# Reshaping a minibinder against a bacterial adenylyltransferase

A methionine, with its flexible, sulfur-bearing side chain, sits where a loop enters a helix at this target site. The target is a probable nicotinate-nucleotide adenylyltransferase from unclassified Deltaproteobacteria, and the design is a 69-residue minibinder. All structures and binding effects here are computed from modelled interfaces, not measured.

Target sequence: MVFVSTQRRRIGLFGGSFDPPHLGHVEICKRLLLRNQVDEIWIIPCFLHPFGKPILPYEHRKTMCHFAFDPLGKRVAISNVEMELGGVSHTIRTIMHLKRTHPEYAFSLIVGEDNEEQLREWFHFEEMKRIIPIILIPRGNDSPISDISSSDIRERMTKGESIAELVPMSVAVYMITHALYR

Starting binder: MTPLEQFIDLAKEGFKSNSSNKSILEEFLKALKEVLKMPDEEVFEKIKKSGFTPLQEEFLREAVKRARQ

Each candidate makes replacements in the baseline, the best binder so far, and is compared with it.

## K to A at position 22

Problem: What follows from trimming this lysine in helix 2?

Solution: The replacement is predicted to be neutral, so the baseline stays. K22 rests against target A164, whereas alanine only grazes it and E165. Binder N18 gains a hydrogen bond to target K30, possibly compensating.

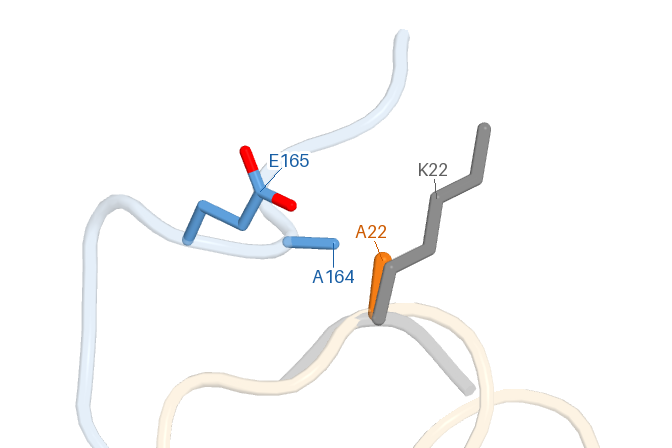
K to A at position 22, with the old side chain gray, the new one orange, and target A164 and E165 blue. Only one of the repeated predictions is pictured each time, with dashes for its possible hydrogen bonds; only those that persist from model to model count as bonds in the text.

## F to L at position 28

Problem: How does leucine compare with phenylalanine in helix 2?

Solution: It brings a large predicted loss, and F28 stays. The ring lies against target M169 and V173, while the candidate cannot be placed reliably. Leucine may be too small for this hydrophobic patch.

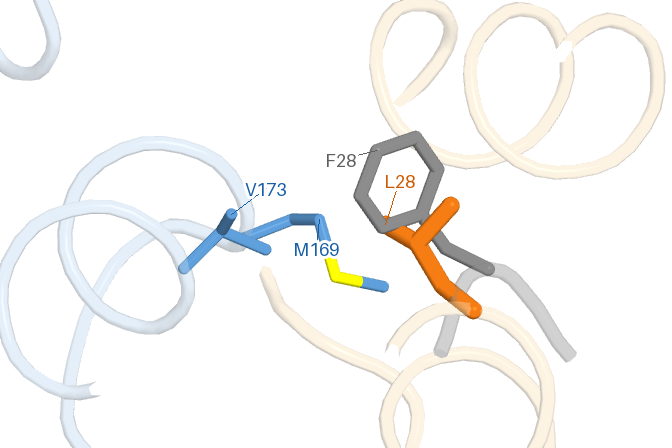
F to L at position 28, beside target M169 and V173.

## G to A at position 14, S to E at position 19, F to L at position 59

Problem: What happens when helix 1, the following loop and helix 4 change together?

Solution: A large predicted gain makes this the baseline. Binder L59 keeps phenylalanine's contacts with target F67, V173 and Y174, trading S170 for T177. Binder A14, like glycine, skims target M169 and S170, and binder E19 preserves the backbone hydrogen bond to that methionine.

Binder N18 now meets target V26 and P71 and hydrogen-bonds to K30. Meanwhile, binder S17 leaves target P71, and binder L25 and F28 leave target M169. No single replacement can take the credit.

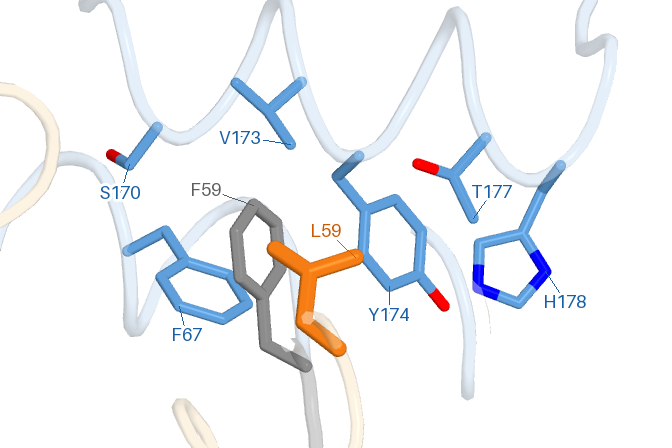
F to L at position 59, among target F67, S170, V173, Y174, T177 and H178.

## L to M at position 59

Problem: What does an unbranched side chain do here in helix 4?

Solution: It is predicted to be strongly deleterious, so L59 remains. Methionine retains target F67, V173 and Y174, but both it and binder R66 lose target T177, although helix 2 gains contacts. Leucine's branched shape may fit better.

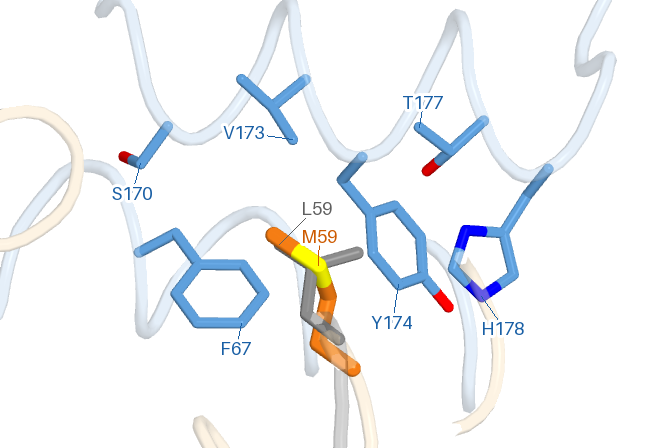
L to M at position 59, with target F67, V173, Y174 and T177.

## F to Q at position 15, N to D at position 18, S to P at position 20

Problem: How do these replacements in helix 1 and the loop fare?

Solution: The predicted loss is large, and none is kept. Glutamine gives up F15's packing against target F67 and S170. Aspartate forms a salt bridge with target K30 but sheds asparagine's contacts with V26, P71 and L72. Proline meets target L23 instead of E165, and binder E19 loses its backbone hydrogen bond. The new charge pair apparently cannot repay these losses.

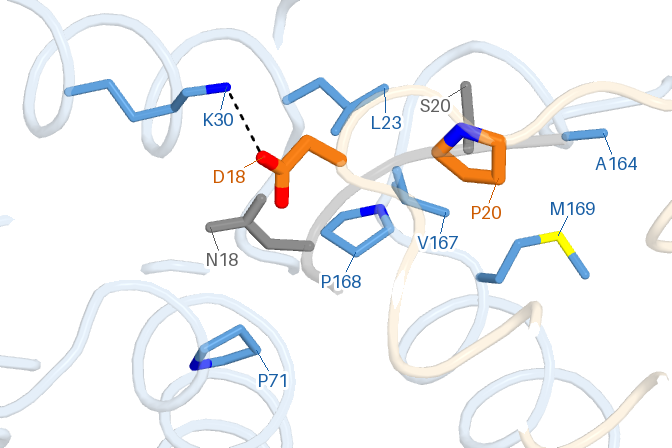
N to D at position 18 and S to P at position 20, near target L23, K30, P71 and M169.

## E to R at position 13, S to G at position 20, L to N at position 25

Problem: What comes of altering helix 1, the loop and helix 2 at once?

Solution: A large predicted loss leaves the baseline unchanged. Previously, E13 brushed target M169, S20 met target E165, and L25 covered target A164 and A172. The candidate has no dependable placement. A polar group facing those alanines, or a looser loop, could contribute.

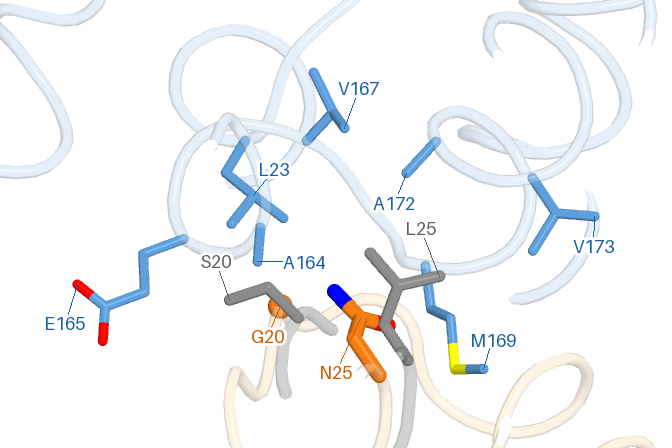
L to N at position 25 and S to G at position 20, near target A164, E165, M169 and A172.

## L to Q at position 55

Problem: What is the effect of an amide here in helix 4?

Solution: Glutamine is predicted to be strongly deleterious and is dropped. Leucine contacts target T63, H66 and F67, whereas glutamine keeps only F67. Binder S20 gains a hydrogen bond to the backbone of target A164, but nonpolar packing at position 55 seems to matter more.

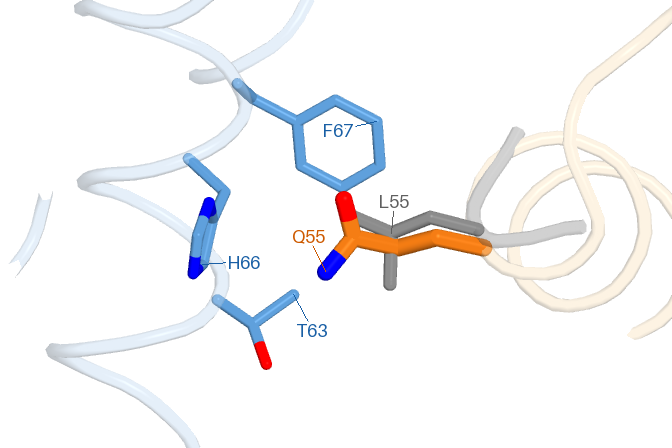
L to Q at position 55, facing target T63, H66 and F67.

## I to K at position 24

Problem: How does a positive charge fare here in helix 2?

Solution: It yields a predicted gain and joins the baseline. Like isoleucine, lysine leans on target M169, presumably through its hydrocarbon stem. Binder L25 and F28 regain that methionine, and L25 reaches target I176. This may outweigh the contacts lost by binder N21, L55 and R66.

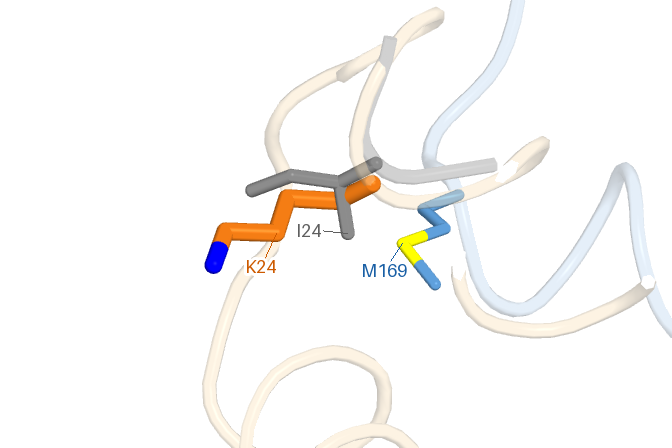
I to K at position 24, next to target M169.

## N to D at position 21

Problem: What if this loop amide becomes an acid?

Solution: Predicted binding is essentially unchanged, and N21 stays. Both residues make only glancing contact with target A164 and M169, suggesting a peripheral position.

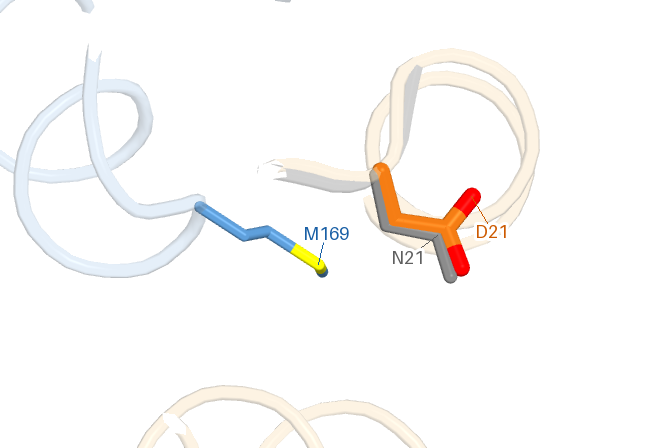
N to D at position 21, near target M169.

## E to V at position 19, L to R at position 29, L to Y at position 55

Problem: What do these replacements in the loop and helices 2 and 4 produce?

Solution: They produce a large predicted loss and are discarded. Valine loses baseline E19's salt bridge to target K30 and backbone hydrogen bond to target M169. Arginine finds no stable partner where leucine grazed target I176. Tyrosine adds target T63 and F67 and a hydrogen bond to H66, so richer local contacts can accompany a poorer overall prediction.

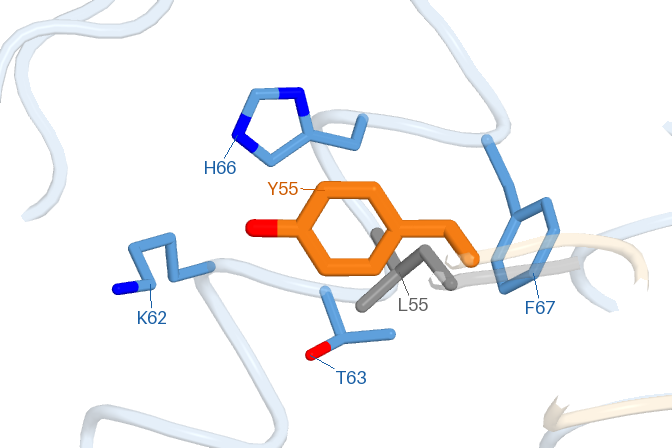
L to Y at position 55, with target K62, T63, H66 and F67.

## A to Y at position 14, E to I at position 19, A to H at position 63

Problem: How do rings in helices 1 and 4 combine with a loop isoleucine?

Solution: The combination is predicted to be strongly deleterious, and the baseline holds. Binder A14 nestled against target M169, binder E19 bonded to target K30 and M169, and binder A63 skimmed target T177. The candidate's placement is uncertain, leaving crowding and the missing charge as possible causes.

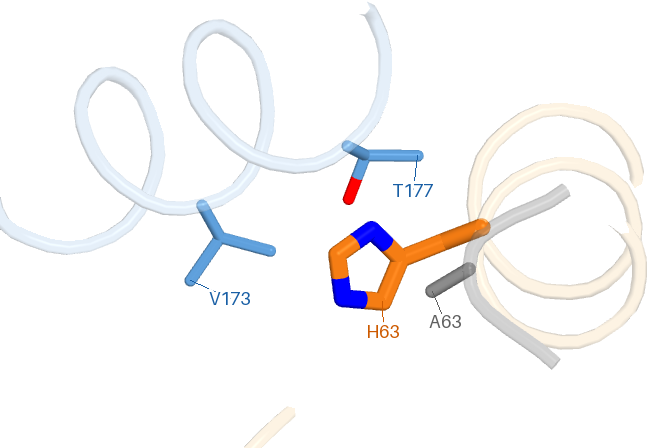
A to H at position 63, laid onto the baseline's pose beside target V173 and T177.

## A to M at position 14, L to V at position 25, L to H at position 55

Problem: What results from these replacements across helices 1, 2 and 4?

Solution: A large predicted loss rules them out. Methionine extends alanine's contact with target M169 to S170 and V173, and histidine adds target F67 to H66. Valine, however, scarcely reaches the patch leucine covered: target A164, M169, A172 and I176. That retreat is a plausible cause, though it is not isolated.

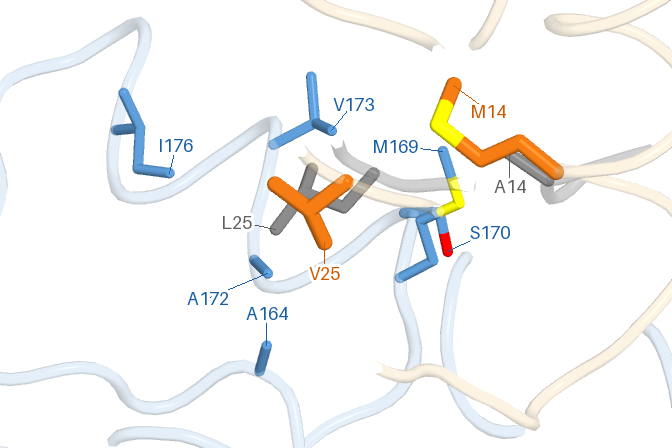
L to V at position 25 and A to M at position 14, around target A164, M169, S170, A172, V173 and I176.

## N to F at position 18, K to W at position 22, A to Q at position 63

Problem: What does extra bulk do in the loop and helices 2 and 4?

Solution: The predicted loss is large, so nothing carries forward. Binder N18 engaged target V26, K30, P71 and L72, while the lysine met target A164 and the alanine brushed target T177. No trustworthy arrangement emerges for the candidate, so contacts cannot identify the cause.

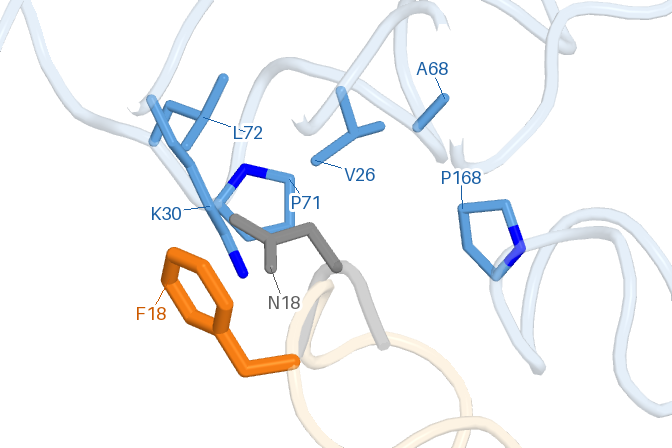
N to F at position 18, laid onto the baseline's pose among target V26, K30, P71 and L72.

## L to F at position 10

Problem: How does an aromatic ring fare here in helix 1?

Solution: It is predicted to be deleterious, and L10 stays. Either residue hardly reaches target M169. Binder L25 loses target I176, hinting at an indirect shift in packing.

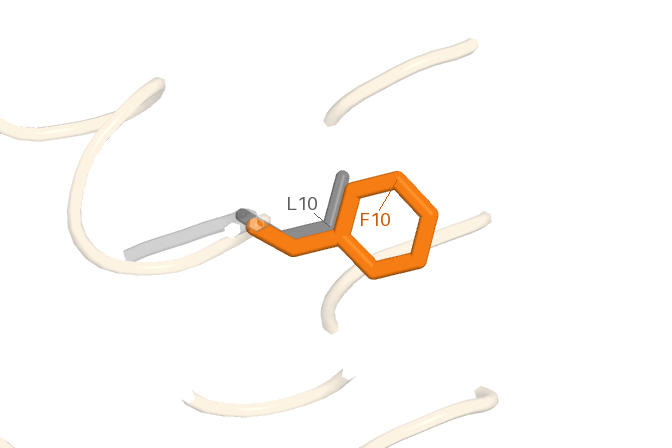
L to F at position 10, with no target residue close enough to draw.

## R to Q at position 66

Problem: What follows from removing this charge in helix 4?

Solution: The replacement is predicted to be neutral, and R66 remains. Glutamine loosens arginine's contact with target T177. Binder E62 also leaves that threonine but gains a hydrogen bond to target H178, perhaps balancing the change.

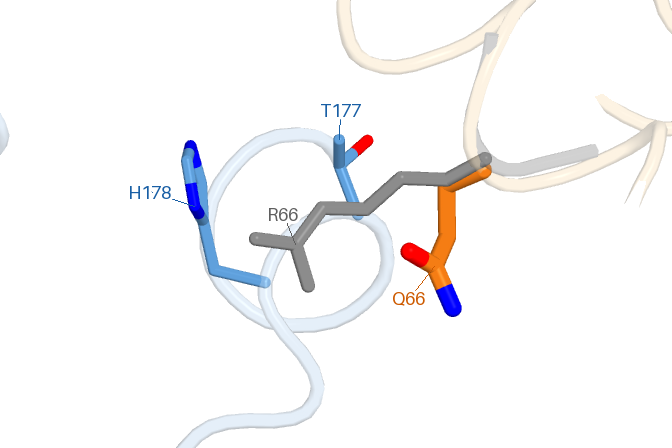
R to Q at position 66, beside target T177 and H178.

## What this target wants

The best design shows a large predicted gain over the start. It carries G to A at position 14, S to E at position 19, I to K at position 24 and F to L at position 59.

Final binder: MTPLEQFIDLAKEAFKSNESNKSKLEEFLKALKEVLKMPDEEVFEKIKKSGFTPLQEELLREAVKRARQ

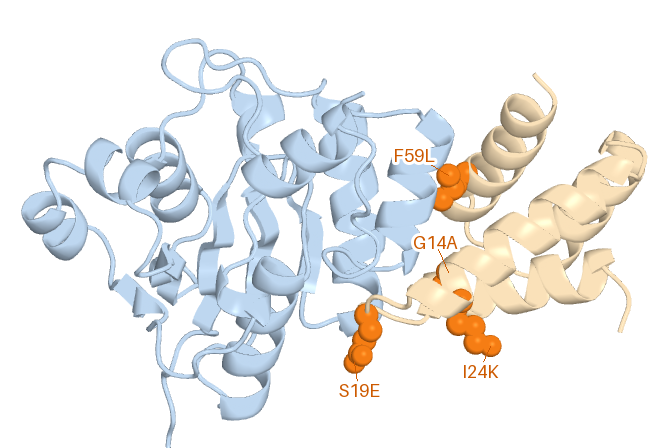
The final complex, with the target pale blue, the binder pale orange and the changed side chains as orange spheres.

The predictions favor surrounding target M169 and its neighbors with hydrocarbon from binder A14, K24, L25 and aromatic F28. They also favor leucine at binder positions 55 and 59, facing target H66 and the F67, V173, Y174 and T177 patch, respectively.

Evidence from combined replacements is less direct, but it supports binder F15 against target F67, and binder N18 and E19 as polar partners for target K30, with the backbone hydrogen bond to target M169 intact. Binder positions 21, 22 and 66 tolerate the single replacements tried.

The predictions argue against leucine at position 28, glutamine at 55, methionine at 59 and phenylalanine at 10, and, more tentatively, against a shorter or polar side chain at 25.